# A nanobody against the sorbose-specific phosphotransferase IIB component

## The target

The target was the sorbose-specific phosphotransferase enzyme IIB component from Bacteria, possibly as a single domain. Such proteins help to phosphorylate sugars during their uptake.

Target sequence: MTLVRIDNRLIHGQIIETWLPYTGAKNVVVANDELAHDILQQEIMSLAIPQAVKSSFVTVEEVPAIMSRLFSAPGDHDSIILFSSCADARRAFDSGFDFHVLNIGNVHYSPGKRQVSPSVALSDEDETCLRHLNRKGVELDFRCVPNDPVQVRF

The binder was a nanobody of 121 residues.

Starting nanobody sequence: QVQLQESGGGLVQPGGSLRLSCAASGRALSDSSASWFRQAPGKEREFVATAFRYVDLAFYADSVQGRFTVSRDNAKNTVYLQMNSLKPEDTAVYYCAIRVLRFGRRPISYWGQGTQVTVSS

Backbone model:
Amino acid sequence: MTLVRIDNRLIHGQIIETWLPYTGAKNVVVANDELAHDILQQEIMSLAIPQAVKSSFVTVEEVPAIMSRLFSAPGDHDSIILFSSCADARRAFDSGFDFHVLNIGNVHYSPGKRQVSPSVALSDEDETCLRHLNRKGVELDFRCVPNDPVQVRF
Amino acid sequence: QVQLQESGGGLVQPGGSLRLSCAASGRALSDSSASWFRQAPGKEREFVATAFRYVDLAFYADSVQGRFTVSRDNAKNTVYLQMNSLKPEDTAVYYCAIRVLRFGRRPISYWGQGTQVTVSS
Repeated sequence: MTLVRIDNRLIHGQIIETWLPYTGAKNVVVANDELAHDILQQEIMSLAIPQAVKSSFVTVEEVPAIMSRLFSAPGDHDSIILFSSCADARRAFDSGFDFHVLNIGNVHYSPGKRQVSPSVALSDEDETCLRHLNRKGVELDFRCVPNDPVQVRF
Repeated sequence: QVQLQESGGGLVQPGGSLRLSCAASGRALSDSSASWFRQAPGKEREFVATAFRYVDLAFYADSVQGRFTVSRDNAKNTVYLQMNSLKPEDTAVYYCAIRVLRFGRRPISYWGQGTQVTVSS
């Protein structure tokens, strides 16, 4: 199971305690241009990641190539990919990172944004970005934490 | 078994209004996103509107923005499309759809049978 998520905090305890067990991910890819060049912050964030999970800190531009290699390799491909903003997720998608579902899990309020759920506030620019992805066939998911699997009745 | 049934279509004059309903069974609408699509004769099915779960957010096709409103009533397991200021170009069969998310895979779509909307004098 591969999670593509927008979270302004990137890696934090809620992801480790809920989304990581839910997905069974063996790989965590953090895509952020500033963080990709900040070794100290990478080391701090890595302390929260279990040793059995491989972590990578990459630029947004690098994401298509890295994910293509990961999905082509033999073995377990279960991954969490984190972006800090809608714009970064769109940039990765438009550059060739193909995904079908985007989780918008944690986007903080600031002046000029509209609160659309307890954990998500969107600017006009955010909405334009999400509409673009949705028109390209990406389904949007606004859960902050995992839910039970969807049940289909027979 | 997931089933969707549209209703509320009909014949209406230009400038008029209609409210479409889509009743779901076999799955709660609160577990999925809900959308409206339409298909005019000889044309491909096109997107009209989507309401997402867990958020106060909806997207609309440019051609219906400001005239149509999508809404949900989770207690009745129903999604609605309020259509105002109708134009002859809105004539189509309107389909309700829900999308069930699967992380890392394409979502599963379930479709209703459609309801006819005809806008003419």

## The site

The site combined greasy surface with charge. Target Leu130, Leu140, Phe142 and Val116 formed one hydrophobic stretch, met by binder Phe52, Val55, Leu57 and Phe59 of CDR2. Target Met1, Leu3, Trp19, Tyr22 and Val101 surrounded binder Phe103 of CDR3. Between and around them lay target Glu139, Asp141, Arg114, Arg135 and Arg143. Binder Arg99 paired with Glu139, Arg53 with Asp141, Asp56 with Arg114 and Asp62 with Arg135.

All structures and binding outcomes described here were calculated, not measured. Each mutant was compared with the incumbent, the best design so far, and replaced it only if predicted to be better.

## Gly26→Ser

The Gly26→Ser substitution, in CDR1, left predicted affinity essentially unchanged, and the incumbent stayed. Neither glycine nor serine held a steady contact with the target. Elsewhere, Ser33 gained a backbone hydrogen bond to target Glu139, while Arg53 lost its salt bridge with Asp141 and its proximity to Arg143. The added hydroxyl probably mattered little because it had no partner.

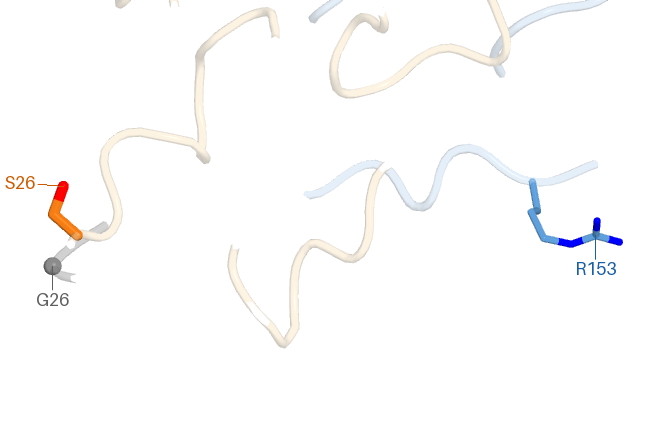
Close-up of Gly26→Ser with target Arg153; the old side chain is gray, the new one orange and the target blue. In every panel, a dashed line is a polar contact in that particular model; the text counts only contacts that most of the models share.

## Arg105→Trp

The mutant carrying Arg105→Trp, in CDR3, was predicted to bind about as tightly as the incumbent, which was retained. Arginine had only grazed target His100 and Val101, and tryptophan did the same. Arg53 again lost its salt bridge with Asp141. A large aromatic ring presumably brought no benefit here because it found no more surface to cover.

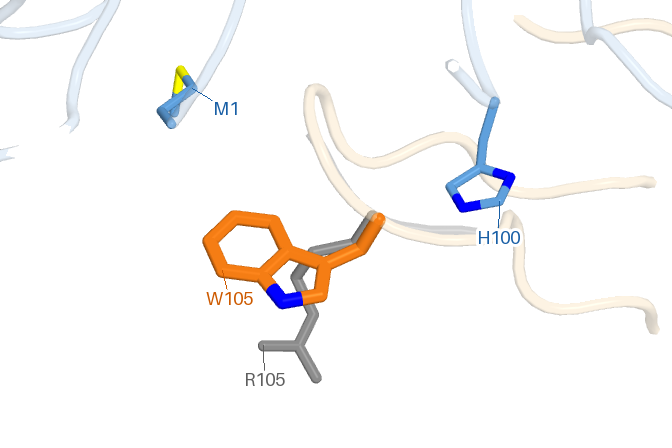
Close-up of Arg105→Trp with target Met1 and His100.

## Ser33→Tyr

With Ser33→Tyr, in CDR1, the modelled interface deteriorated, and the substitution was dropped. Serine had hydrogen-bonded to target Glu139; tyrosine lay against that residue without the bond. The Arg53 salt bridge also disappeared, as it had in the two neutral mutants. The likelier cause was therefore the exchange of a small, bonded polar group for a bulky ring.

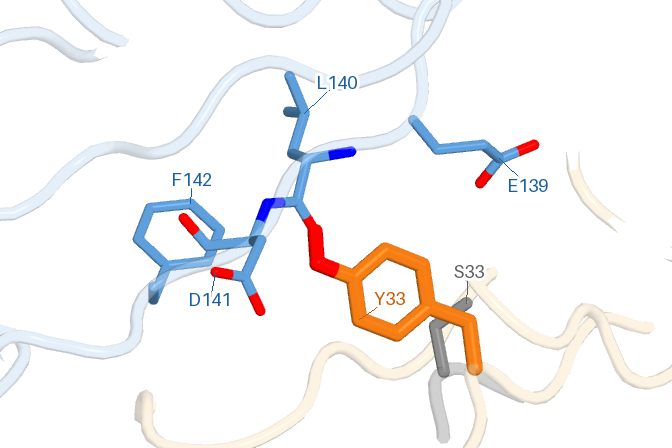
Close-up of Ser33→Tyr with target Glu139, Leu140, Asp141 and Phe142.

## Phe59→Ile

Predicted affinity decreased sharply with Phe59→Ile, in CDR2, so phenylalanine was kept. Its ring had covered target Leu130, Arg131, Asn134 and Leu140, bridging a helix and a neighbouring strand. The isoleucine mutant could not be placed reliably, so its contacts are unknown. Isoleucine is also hydrophobic, which suggests that the size and aromatic character of phenylalanine were what counted.

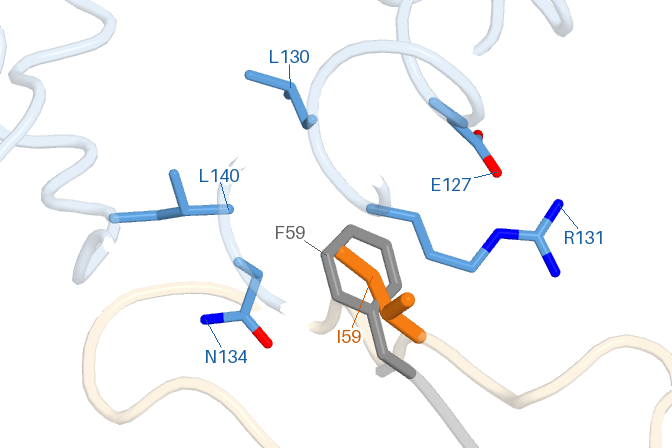
Close-up of Phe59→Ile with target Glu127, Leu130, Arg131, Asn134 and Leu140.

## Leu57→His

The Leu57→His mutant, also altered in CDR2, was predicted to bind far more weakly and was not carried forward. Leucine had sat against target Phe142 and the side chain of Glu127. No trustworthy arrangement was obtained for histidine. A plausible reason is that a more polar side chain was poorly suited to the greasy surface beside Phe142.

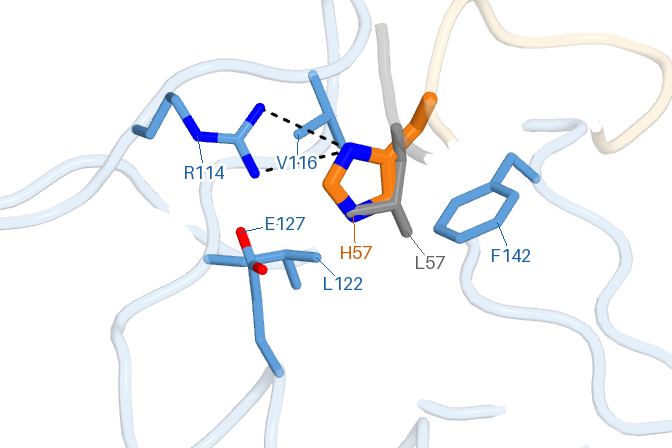
Close-up of Leu57→His with target Arg114, Val116, Leu122, Glu127 and Phe142.

## Arg99→Ser

For Arg99→Ser, in CDR3, the modelled interface deteriorated, though not drastically, and the incumbent remained. Arginine had formed a salt bridge with target Glu139, whereas serine only brushed it. Arg53 lost its contacts with Asp141 and Arg143 too, but the same losses had accompanied the neutral Gly26→Ser. The missing positive charge opposite Glu139 was thus the more likely cause.

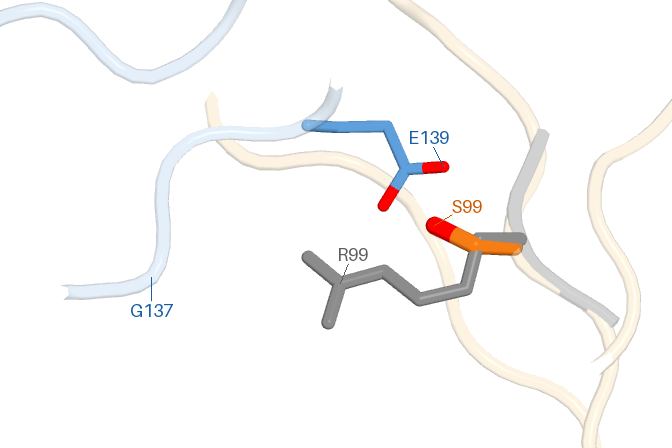
Close-up of Arg99→Ser with target Gly137 and Glu139.

## Leu101→Phe

The Leu101→Phe substitution, in CDR3, produced no meaningful change in predicted affinity, so leucine stayed. Both side chains touched target Val101, Glu139 and Asp141. Around them, Phe103 gained a contact with Asn103, while Asp62 lost its salt bridge with Arg135 and Pro107 its contact with Glu139. The larger ring probably gained little because it met the same three residues.

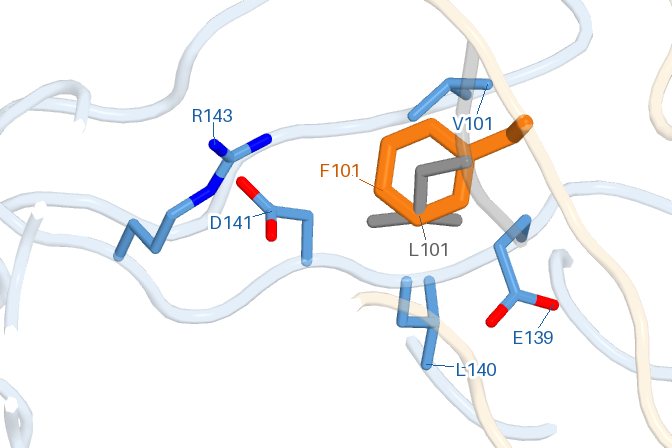
Close-up of Leu101→Phe with target Val101, Glu139, Leu140, Asp141 and Arg143.

## Ser33→Glu

A second substitution at this CDR1 position, Ser33→Glu, was predicted to weaken binding severely and was rejected. The incumbent serine hydrogen-bonded to target Glu139. The glutamate mutant had no dependable modelled pose, but its negative charge would have faced another negative charge, and repulsion is the probable explanation.

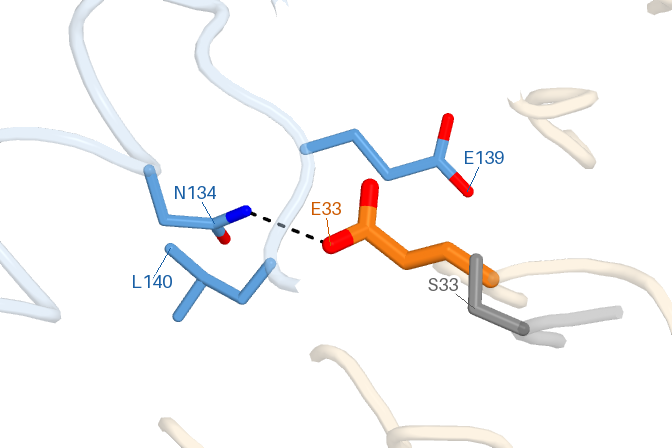
Close-up of Ser33→Glu with target Asn134, Glu139 and Leu140.

## Pro107→Phe

Predicted affinity fell steeply with Pro107→Phe, in CDR3, and proline was kept. Proline had rested against target Glu139. Where phenylalanine would have settled could not be modelled with confidence. Its much greater bulk may have been hard to accommodate beside Glu139, although no contacts were available to test that idea.

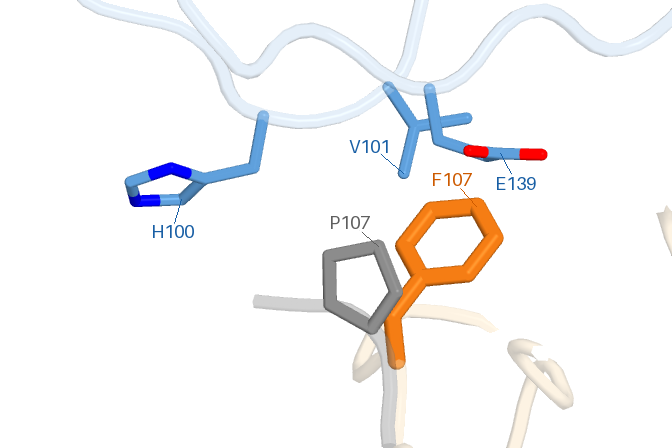
Close-up of Pro107→Phe, laid onto the earlier design's pose, with target His100, Val101 and Glu139.

## Val55→Leu

The Val55→Leu mutant, altered in CDR2, was predicted to bind much more weakly, leaving the incumbent in place. Valine had nestled against target Val116 and Phe142. The leucine version gave no reliable pose. Since both side chains are hydrophobic, the small increase in size is the likelier problem, which would imply a tight fit at this position.

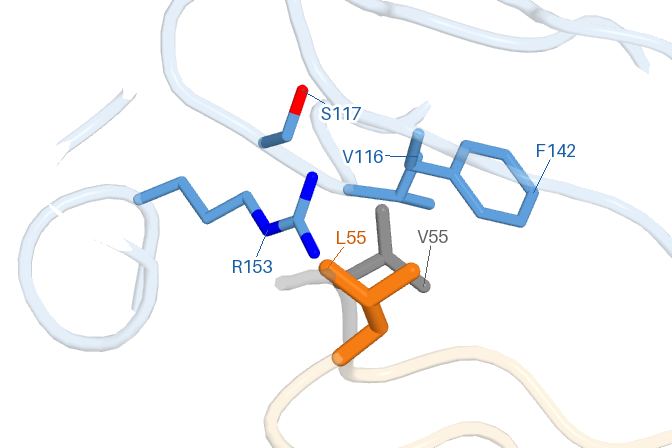
Close-up of Val55→Leu with target Val116, Ser117, Phe142 and Arg153.

## Leu101→Pro

The Leu101→Pro mutant was predicted to bind more tightly, and it became the new incumbent. Leucine had touched target Val101, Glu139 and Asp141; proline kept only Val101. Leu57 gained a contact with Leu122, while Arg53 lost its salt bridge with Asp141. The single new contact hardly accounts for the gain, whose origin remained unclear.

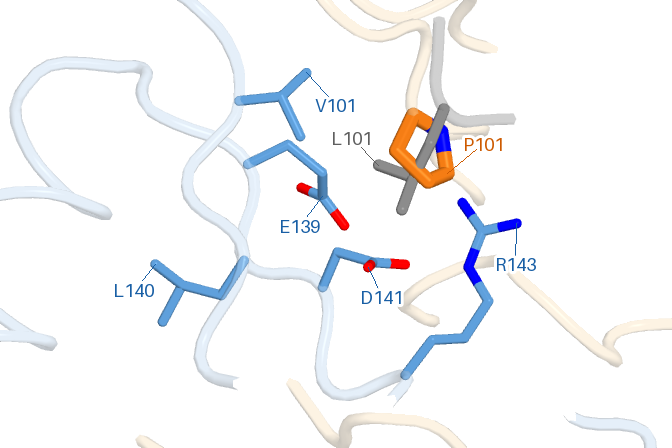
Close-up of Leu101→Pro with target Val101, Glu139, Leu140, Asp141 and Arg143.

## Phe103→Pro

On the Pro101 incumbent, Phe103→Pro made the modelled interface deteriorate, and it was not adopted. Phenylalanine had filled a pocket lined by target Leu3, Trp19, Tyr22, Val101, Asp141 and Arg143. Proline reached only Trp19 and Arg143, and neighbouring Pro101 exchanged Val101 for Asp141. The smaller, non-aromatic side chain probably left much of the pocket empty.

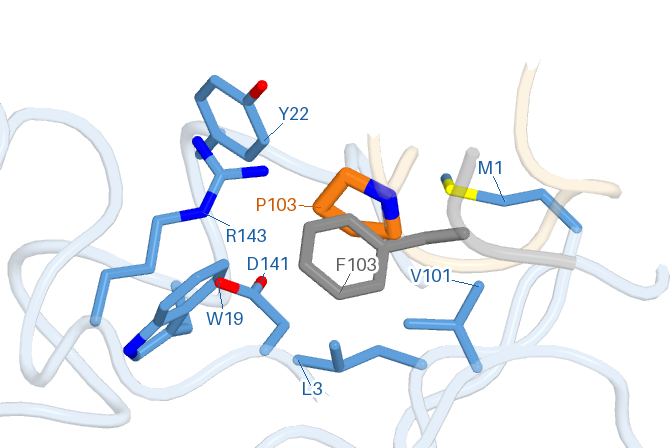
Close-up of Phe103→Pro with target Met1, Leu3, Trp19, Tyr22, Val101, Asp141 and Arg143.

## Phe59→Ile, a second time

Repeated on the Pro101 incumbent, Phe59→Ile was again predicted to bind far more weakly. This time the contacts could be seen: phenylalanine touched target Leu130, Arg131, Asn134 and Leu140, but isoleucine kept only Arg131. The result supports the earlier inference that this surface needed a broad aromatic side chain.

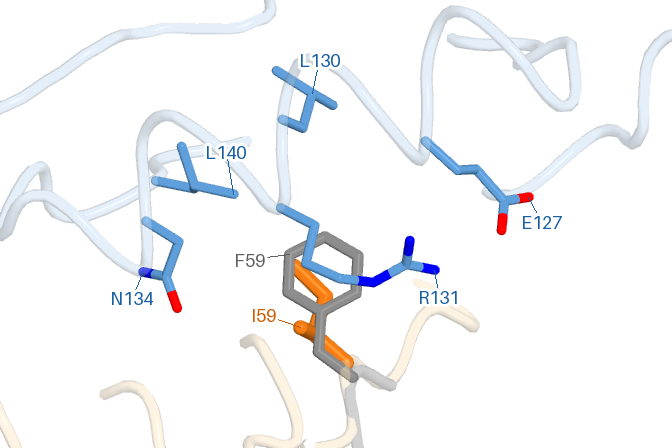
Close-up of Phe59→Ile on the Pro101 incumbent with target Glu127, Leu130, Arg131, Asn134 and Leu140.

## Thr50→His

Predicted affinity decreased greatly with Thr50→His, in CDR2, and threonine was retained. Threonine had only skimmed target Asn134, whereas histidine hydrogen-bonded to Glu139. Phe52 also gained a contact with Asn134, and Phe103 one with Asn103. These changes look favourable, so the contacts do not explain the loss.

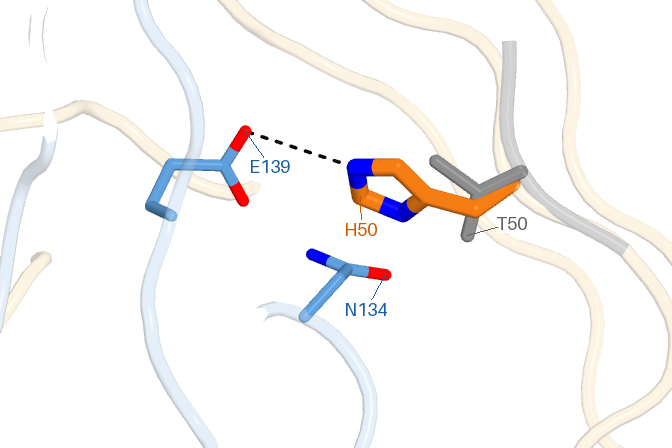
Close-up of Thr50→His with target Asn134 and Glu139.

## Tyr54→Gly

The Tyr54→Gly substitution, in CDR2, was predicted to tighten binding, and this mutant became the incumbent. Tyrosine had rested on target Val150; glycine made only slight contact with Val116 and Ser117. Meanwhile, Phe52 gained a contact with Asn134 and Asp56 one with Val116. Removing a bulky side chain may have let these neighbours sit closer, though the contacts do not prove it.

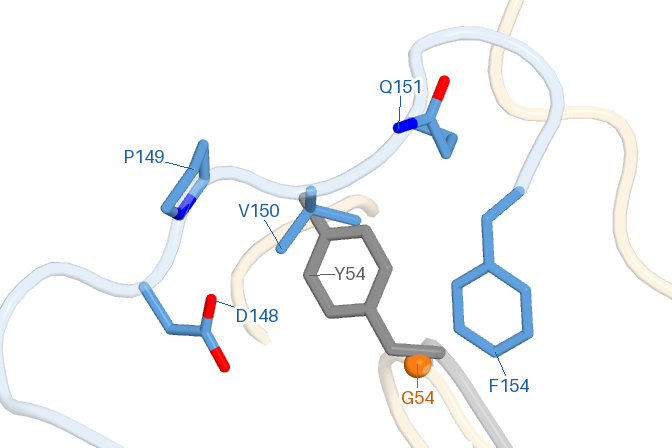
Close-up of Tyr54→Gly with target Asp148, Pro149, Val150, Gln151 and Phe154.

## Phe59→Arg

The mutant with Phe59→Arg was predicted to bind far more weakly than the incumbent, which was kept. Phenylalanine still covered target Leu130, Arg131, Asn134 and Leu140, while arginine had no dependable pose. It would have replaced an aromatic ring with a positive charge near Arg131, a likely source of repulsion.

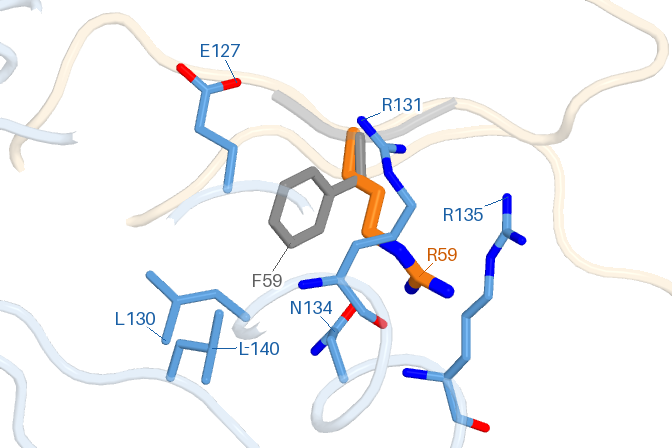
Close-up of Phe59→Arg, laid onto the earlier design's pose, with target Glu127, Leu130, Arg131, Asn134, Arg135 and Leu140.

## The final design

The best design overall carried Leu101→Pro and Tyr54→Gly, and was predicted to bind more tightly than the starting nanobody. In its confidently modelled interface, Arg53 lay against target Arg143 and Val150 and hydrogen-bonded to the backbone of Asp148.

Final nanobody sequence: QVQLQESGGGLVQPGGSLRLSCAASGRALSDSSASWFRQAPGKEREFVATAFRGVDLAFYADSVQGRFTVSRDNAKNTVYLQMNSLKPEDTAVYYCAIRVPRFGRRPISYWGQGTQVTVSS

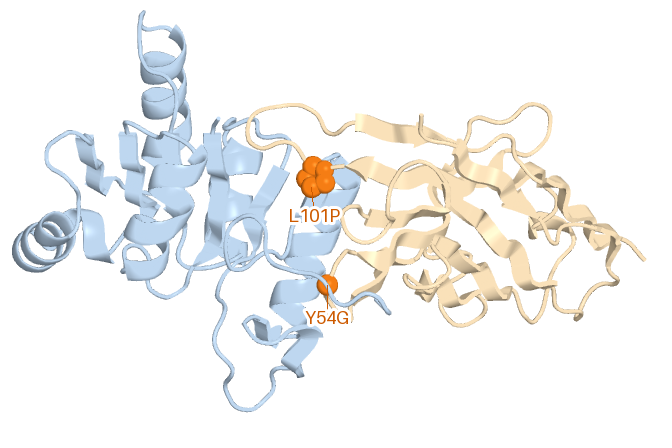
The whole final complex, with the target pale blue, the binder pale orange and the side chains that differ from the start as orange spheres.

## What this target wants from a binder

The predictions favored a hydrophobic CDR2 face. Position 59 called for phenylalanine, since isoleucine failed twice and arginine once. Leucine at 57 and valine at 55 outperformed the single alternative tried at each, so polarity at the first and extra bulk at the second are best avoided. In CDR3, Phe103 suited the pocket around target Trp19 and Tyr22 better than proline did.

Near target Glu139, the predictions favored a small, hydrogen-bonding serine at 33 over tyrosine and, above all, over a negative charge. Arginine at 99 helped in the starting design, but its salt bridge was absent from the final model, so its later value is uncertain. Proline at 107 was preferred to phenylalanine, and threonine at 50 to histidine, the latter for no evident reason.

Elsewhere there was more freedom. Positions 26 and 105 tolerated the one change tried at each. Position 101 accepted phenylalanine and favored proline, and position 54 favored glycine over tyrosine, so more contact was not always better. The Arg53 salt bridge with Asp141 seemed dispensable, as it vanished in neutral and improved mutants alike. The pairings of Asp56 with Arg114 and Asp62 with Arg135 persisted in the final model, but neither aspartate was itself substituted, so their importance remains untested.